# Shaping a nanobody against a YlbF family regulator

A tyrosine stands on one of the helices of a YlbF family regulator from an unclassified Spirochaetota bacterium, offering a binder both an aromatic face and a hydrogen-bonding tip. The surrounding site mixes nonpolar side chains with acids and bases.

The target, possibly one domain of the protein: MEEILKRANELGLLLKKTKAFSEFESISKEVESDPDASALLKKYNEIAETIQRKYELNSPIESYEKEMFRSLTEVVVSNELLRKYIKARDQYMELLLKIYEEIKDIT

The starting nanobody: DVQLQESGGGLVQAGGSLRLSCAASGSALFAYPIGWWRQAPGKEREFVARISVLGETDLADSVKGRFTISIDSAENTLALQMNRLKPEDTAVYYCFATFNRRYWGQGTQVTVSS

Backbone model:
Amino acid sequence: MEEILKRANELGLLLKKTKAFSEFESISKEVESDPDASALLKKYNEIAETIQRKYELNSPIESYEKEMFRSLTEVVVSNELLRKYIKARDQYMELLLKIYEEIKDIT
Amino acid sequence: DVQLQESGGGLVQAGGSLRLSCAASGSALFAYPIGWWRQAPGKEREFVARISVLGETDLADSVKGRFTISIDSAENTLALQMNRLKPEDTAVYYCFATFNRRYWGQGTQVTVSS
């Protein structure tokens, strides 16, 4: 068990050396430094988390929640900095999914 | 759990076309990315196509030029237009959506006869 965890830590360090990670880290810091972008992303993430929790609980999503998410999405995709953030996040998430598939194939 | 419902599968002759649709309660189209994977009998799941919240699309090389992924904004549904189908496209097609984790549909069978 301890050796598996050591290998997992080594994998994490290798992930941090990838271009996908460094680009995502760089753009994330730019977003954090931009008050308008960071506030917008926070609102977007909050409503997205609310909707996801309701999906997981099989609870109804209210019409105002759907409209708020759609409205925030339109503003997010119109923000040039957040567009770069989304692209970098998507690329990093794709790398993580590829790694997950390799682990799943072994087991 | 999130329910994604695929439709449009079926039996078609090689060279034919099918259009798959995917709908979700509350709209999985708000989450990035949304798209399609497929699994043929005895094979691993493989990526087919996805579309980002920015509207940017990515398709597997094996389907580029033949498949088109799109969102119907009026219906909040995901579509996969499959043209010039080949027997090797025979598989169960799953739609997926992503929030903090990936959600999968039940799958719809596509069978392409030679």

Every structure and effect described here was predicted by computation and judged at the interface, not measured. Numbering runs sequentially along each chain rather than by an antibody scheme. Each mutant was built on the current lead, the best design up to then, and compared with it.

## CDR2 and its neighbouring loops

The first mutant carried L54D and E56D in CDR2. The nanobody's L54 had rested against the target's V77, R83, I86 and K87, while its E56 formed a salt bridge with K87. The pair came out about level in the prediction and was not kept. Both aspartates paired with K87, but position 54 lost V77 and I86, so added charge attraction may have offset lost nonpolar contact.

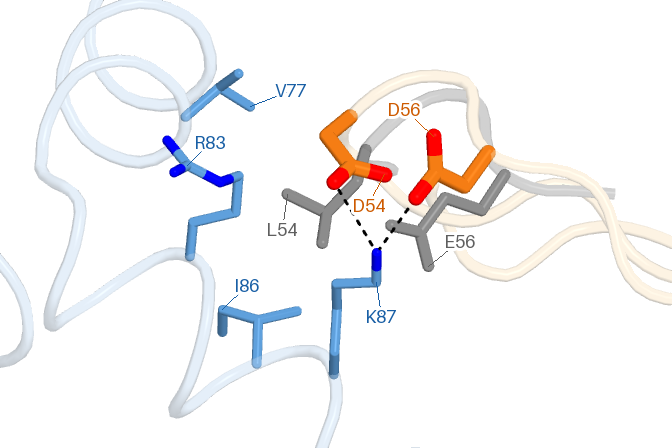
L54D and E56D beside the target's V77, R83, I86 and K87, with old side chains gray, new ones orange and target residues blue. Dashes in these pictures mark polar contacts in a single prediction; the text follows the consensus of the predictions, so the two can differ.

In CDR1, G26Q and Y32D replaced a glycine with no lasting target contact and a tyrosine that grazed the target's R89. This mutant was predicted to bind more weakly. The nanobody shifted, with Q26 reaching the target's K66 and D32 only brushing its Y44. Trading a ring for a charge, or losing glycine's flexibility, could have unsettled the loop.

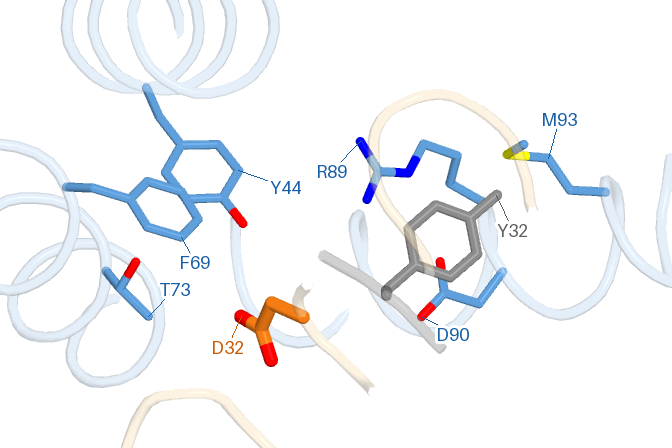
Y32D among the target's Y44, F69, T73, R89, D90 and M93.

S52R and R101K altered a CDR2 serine lying just within reach of the target's D90 and a CDR3 arginine paired with the target's E56. The mutant fell far behind in the prediction. No reliable bound arrangement emerged, leaving no contacts to interpret. Lysine preserved the charge at 101, so crowding by the long arginine at 52 was a plausible but unproven cause.

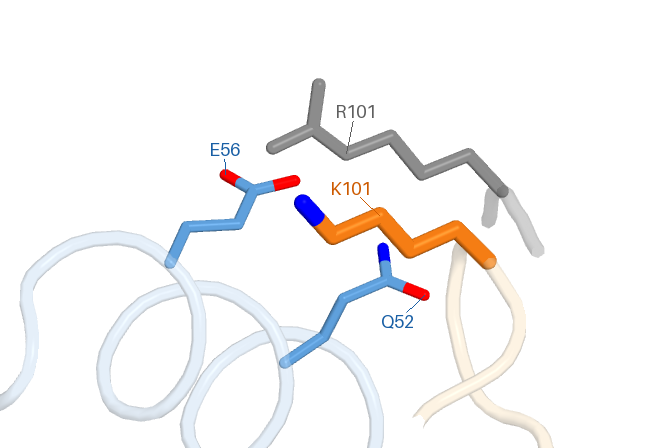
R101K with the target's Q52 and E56.

F99Y and N100G changed adjacent CDR3 residues. F99 had lain against the target's I51, Q52 and Y55, and N100 had hydrogen-bonded to Q52. Predicted binding hardly moved, and the starting design remained the current lead. Y99 kept Y55 and made a backbone hydrogen bond to Q52, perhaps compensating for G100, which scarcely reached it.

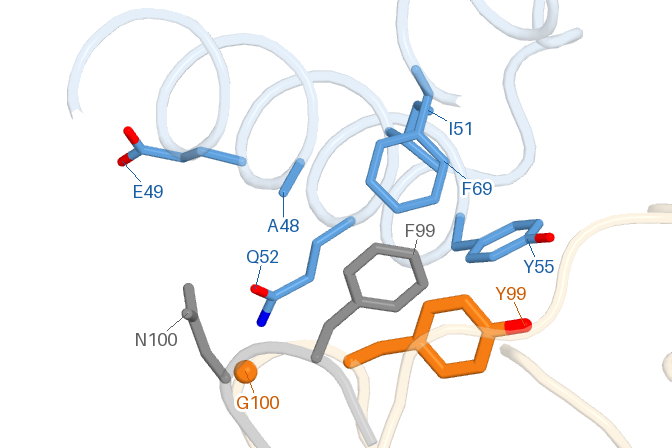
F99Y and N100G near the target's A48, E49, I51, Q52, Y55 and F69.

## CDR1 and the flanking contacts

F30Y and A31I enlarged two CDR1 residues that had only skimmed the target's F69. The mutant was predicted to bind more tightly and became the current lead. Y30 settled against the target's I51, K66 and F69 and made a backbone hydrogen bond with Y55, while I31 met Q52 and Y55. The nanobody's Y32 also reached F69. Fuller coverage of this largely nonpolar patch probably outweighed a few contacts lost elsewhere, though neither mutation could be credited alone.

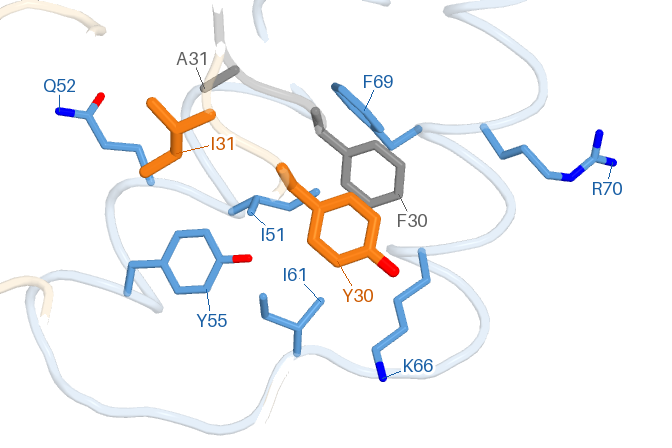
F30Y and A31I with the target's I51, Q52, Y55, I61, K66 and F69.

Next came F99H and N100F. The nanobody's F99 now lay along the target's A48, E49 and Q52, and N100 still hydrogen-bonded to Q52. The prediction showed little difference, and the current lead stayed. Neither new ring held a lasting contact. The nanobody moved, loosening Y30 and Y32 while its N-terminal D1 made backbone hydrogen bonds with the target's Q52 and E56, which may have made up the loss.

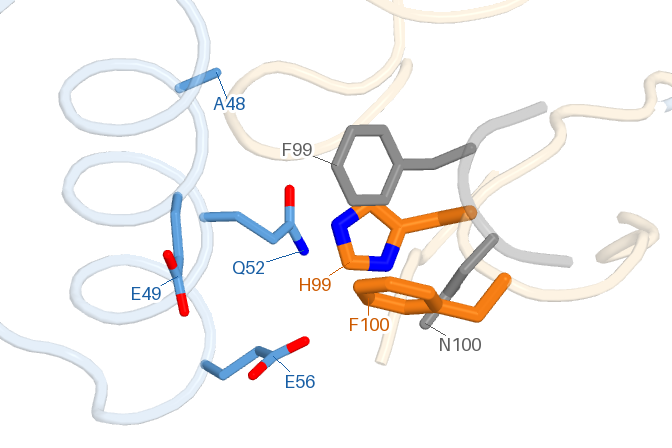
F99H and N100F near the target's A48, E49, Q52 and E56.

R50I and E56A removed two charges from CDR2. R50 had paired with the target's E94, and the nanobody's E56 with the target's R83 and K87. Predicted binding was far weaker, and the complex could not be modelled with confidence. Nonpolar side chains cannot form salt bridges, which suggested that at least one of these charged positions helped to locate the nanobody.

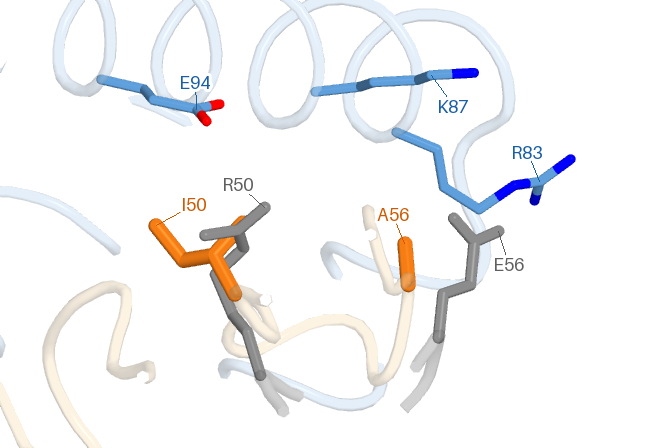
E56A and R50I with the target's R83, K87 and E94.

I31V shortened the CDR1 side chain touching the target's Q52 and Y55, and R102P replaced a CDR3 arginine that paired with the target's E94 and leaned on L97. The mutant came out roughly even in the prediction and was set aside. V31 met the target's I51 instead, and P102 kept L97 without the salt bridge. That bridge therefore seemed dispensable in this setting.

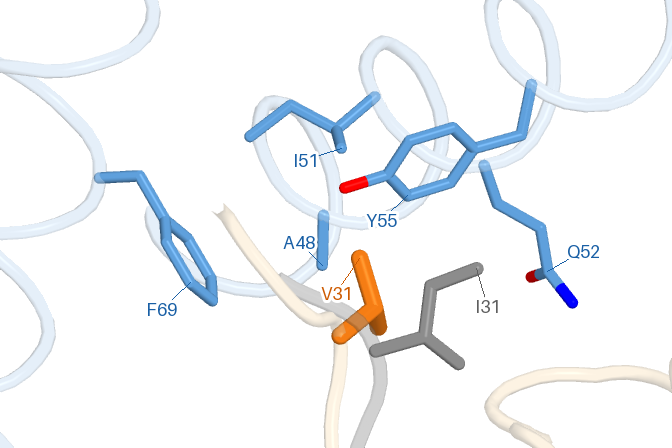
I31V beside the target's A48, I51, Q52, Y55 and F69.

## The target's acidic patch

P33H and N100F exchanged a CDR1 proline resting on the target's D90 and the asparagine bonded to the target's Q52. This combination landed far behind in the prediction, with no trustworthy placement on the target. Because N100F had been tolerated alongside F99H, suspicion fell on P33H, which swapped a compact, backbone-restraining residue for a bulkier one. The different pairings left that uncertain.

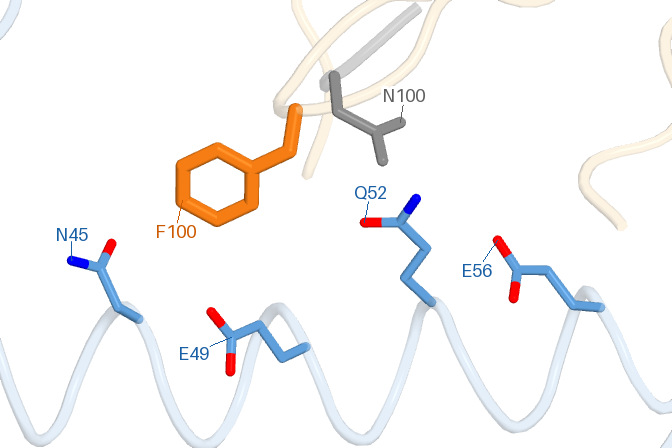
N100F near the target's N45, E49, Q52 and E56.

S52E and R102Y changed the serine at the edge of the target's D90 and the arginine contacting its E94 and L97. The mutant was predicted to bind much more weakly, and its position on the target was unresolved. Proline had already shown that the charge at 102 could go. Likelier explanations were tyrosine's bulk or a long acidic side chain fitting poorly beside D90.

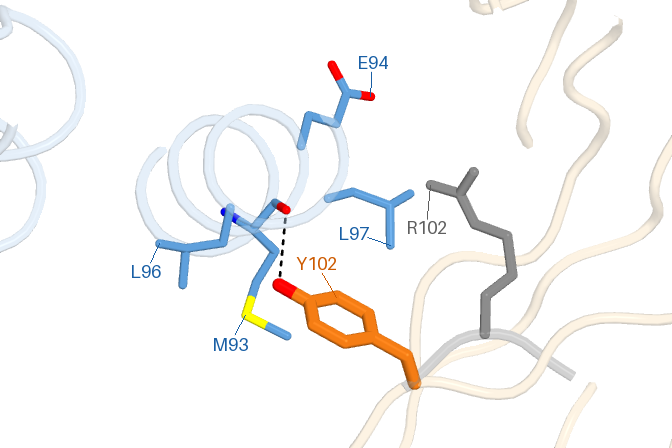
R102Y with the target's M93, E94, L96 and L97.

## CDR3 along the target's Q52 helix

L29K and F99M replaced a CDR1 leucine that brushed the target's Y55 and the ring lying along its A48, E49 and Q52. Predicted binding was essentially unchanged, so neither was kept. K29 found no stable partner, while M99 retained A48 and Q52. A flexible nonpolar chain could apparently do much of the ring's work.

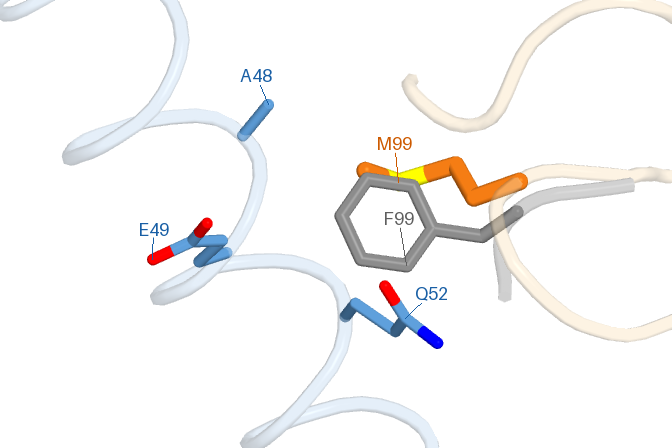
F99M beside the target's A48, E49 and Q52.

E56D and F99Y, each tried earlier in another pairing, were then combined. The nanobody's E56 had bridged to the target's R83 and K87, and F99 had touched A48, E49 and Q52. The mutant came out ahead in the prediction and became the current lead. D56 held K87, Y99 lay against Q52, and the nanobody's R101 regained its salt bridge to the target's E56. That bridge had also returned in the preceding mutant without benefit, so the contacts did not clearly explain the gain.

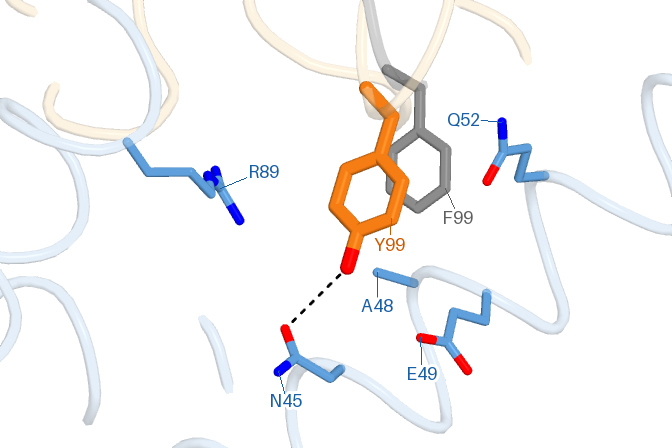
F99Y with the target's N45, A48, E49, Q52 and R89.

S52G and N100E removed the serine side chain near the target's D90 and made an acid of the asparagine bonded to the target's Q52. Far weaker binding was predicted, with no dependable model of the complex. Glycine may have loosened CDR2, and glutamate may have been repelled by the target's nearby E49 and E56.

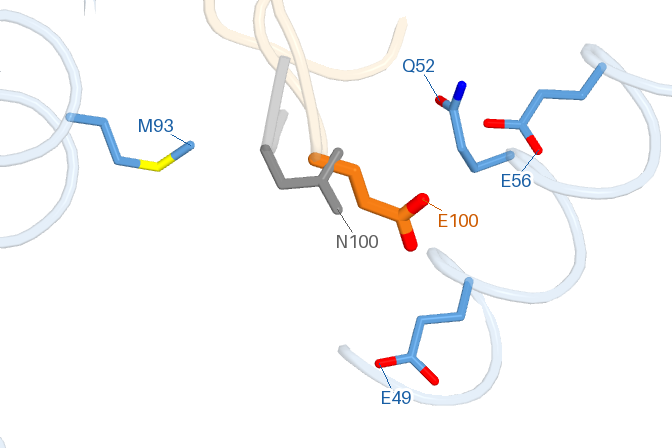
N100E near the target's E49, Q52, E56 and M93.

S52N and N100E revisited the same residues facing the target's D90 and Q52. This mutant came out behind in the prediction. N52 still only grazed D90, E100 had no lasting partner, and the nanobody shifted, breaking R101's salt bridge and Y103's hydrogen bond to Q52. Since both mutants shared N100E, the milder loss here suggested that asparagine suited position 52 better than glycine did.

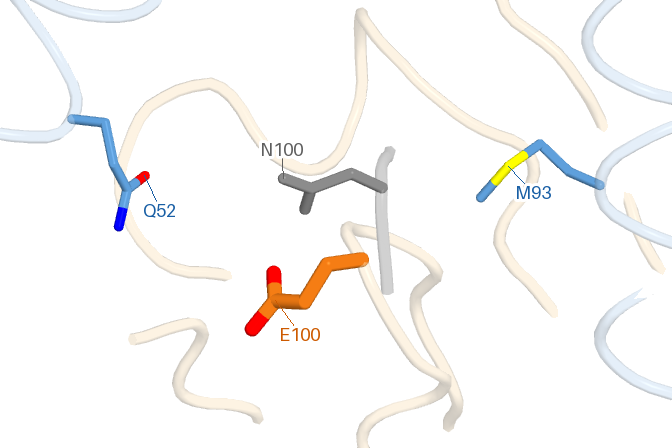
N100E with the target's Q52 and M93.

## Around the target's K87, D90 and E56

S52D came with Y103R. S52 had lightly contacted the target's D90, while Y103 in CDR3 had hydrogen-bonded to the target's Q52 and E56 and lain against Y55. The prediction put the mutant about level, and the current lead stood. D52 formed a salt bridge with the target's K87, despite sitting near the like-charged D90. R103 paired with the target's E56 as R101 let go of it, so gains and losses may have cancelled.

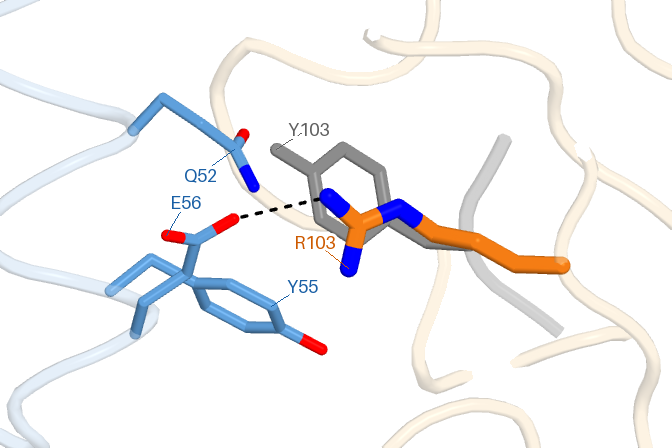
Y103R beside the target's Q52, Y55 and E56.

S52D was also paired with Y32F, changing the serine near the target's D90 and removing the hydroxyl from the CDR1 ring against the target's F69. Tighter binding was predicted, and this became the current lead. F32 kept F69, and D52 again bridged to K87. The nanobody's V53 gained the target's Y44, and Y99 gained E49 and R89. Aspartate may have been short enough to fit where glutamate possibly was not, but its share of the gain could not be separated from that of Y32F.

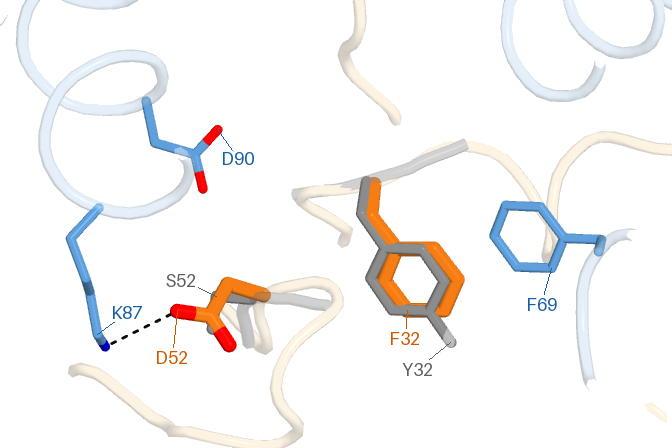
S52D and Y32F with the target's F69, K87 and D90.

P33R and Y99S replaced the proline on the target's D90 and a tyrosine that by now hydrogen-bonded with the target's N45 and R89 and touched A48, E49 and Q52. The mutant dropped far behind in the prediction. R33 formed salt bridges with D90 and E94, but S99 offered only a hydrogen bond to Q52, and CDR1 lost the target's I61. The new charge pairs apparently could not repay the loss of tyrosine's bulk, proline's rigidity, or both.

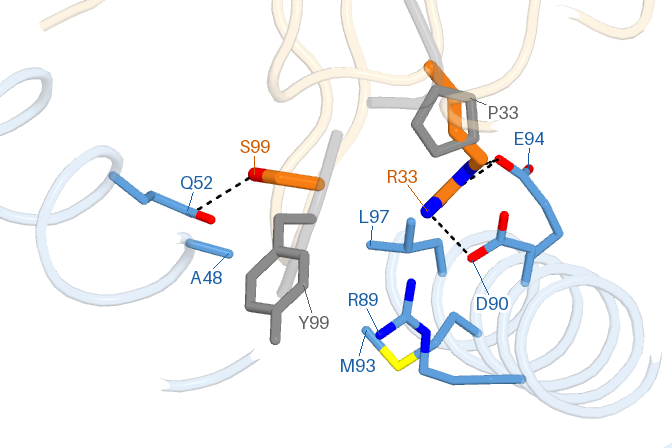
Y99S and P33R among the target's A48, Q52, R89, D90 and E94.

R101Y and Y103S altered the arginine paired with the target's E56 and the tyrosine spanning the target's Q52, Y55 and E56. This mutant was predicted to bind far more weakly. Y101 turned to the target's L97 and E101, S103 scarcely reached Y55, and the nanobody's Y99 lost N45 and A48. Earlier mutants had tolerated losing one partner of the target's E56, so giving up both was a likely cause.

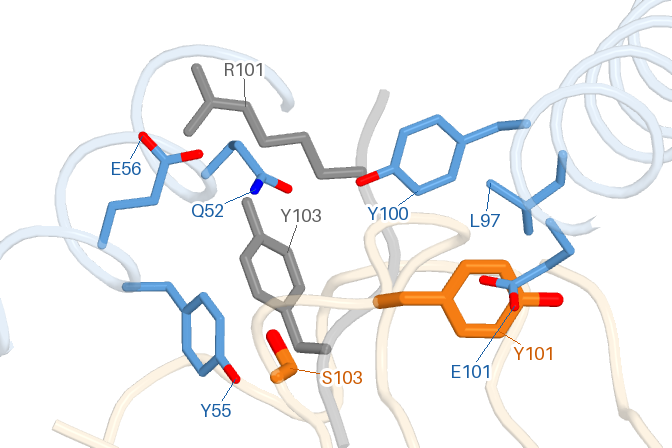
Y103S and R101Y with the target's Q52, Y55, E56, L97 and E101.

## The whole interface

The best design carried F30Y, A31I, Y32F, S52D, E56D and F99Y. It was predicted to bind far more tightly than the starting nanobody, with a confidently modelled interface.

Its sequence: DVQLQESGGGLVQAGGSLRLSCAASGSALYIFPIGWWRQAPGKEREFVARIDVLGDTDLADSVKGRFTISIDSAENTLALQMNRLKPEDTAVYYCFATYNRRYWGQGTQVTVSS

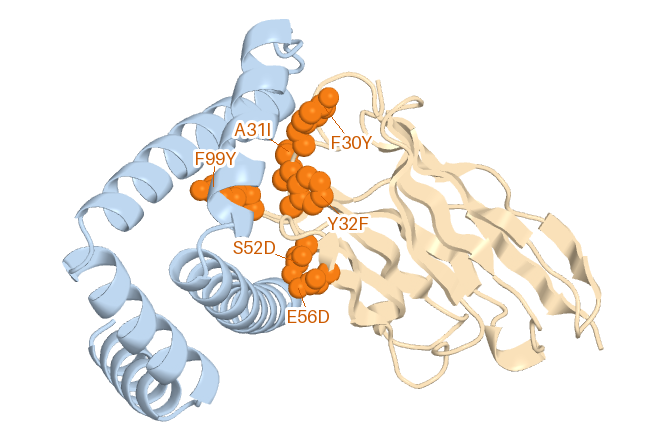
The final complex, with the target pale blue, the nanobody pale orange and side chains that differ from the start as orange spheres.

The predictions favored aromatic and branched nonpolar side chains at nanobody positions 30 to 32, covering the target's I51, Y55, I61 and F69. In CDR2, they favored short acids at 52 and 56 facing the target's R83 and K87, with V53 and L54 against I86 and its neighbours, and R50 retained. In CDR3, they favored a large residue at 99, with tyrosine reaching from the target's N45 to R89, a neutral residue at 100, and R101 and Y103 engaging the target's E56.

Although mutations were always tested in pairs, the predictions argued against replacing P33, putting glycine or a long charged chain at 52, placing an acid at 32 or 100, or shrinking 99 or 103 to serine. They also disfavored stripping both charges from 50 and 56. Above all, they favored charge pairs added while the larger side chains stayed in contact with the target.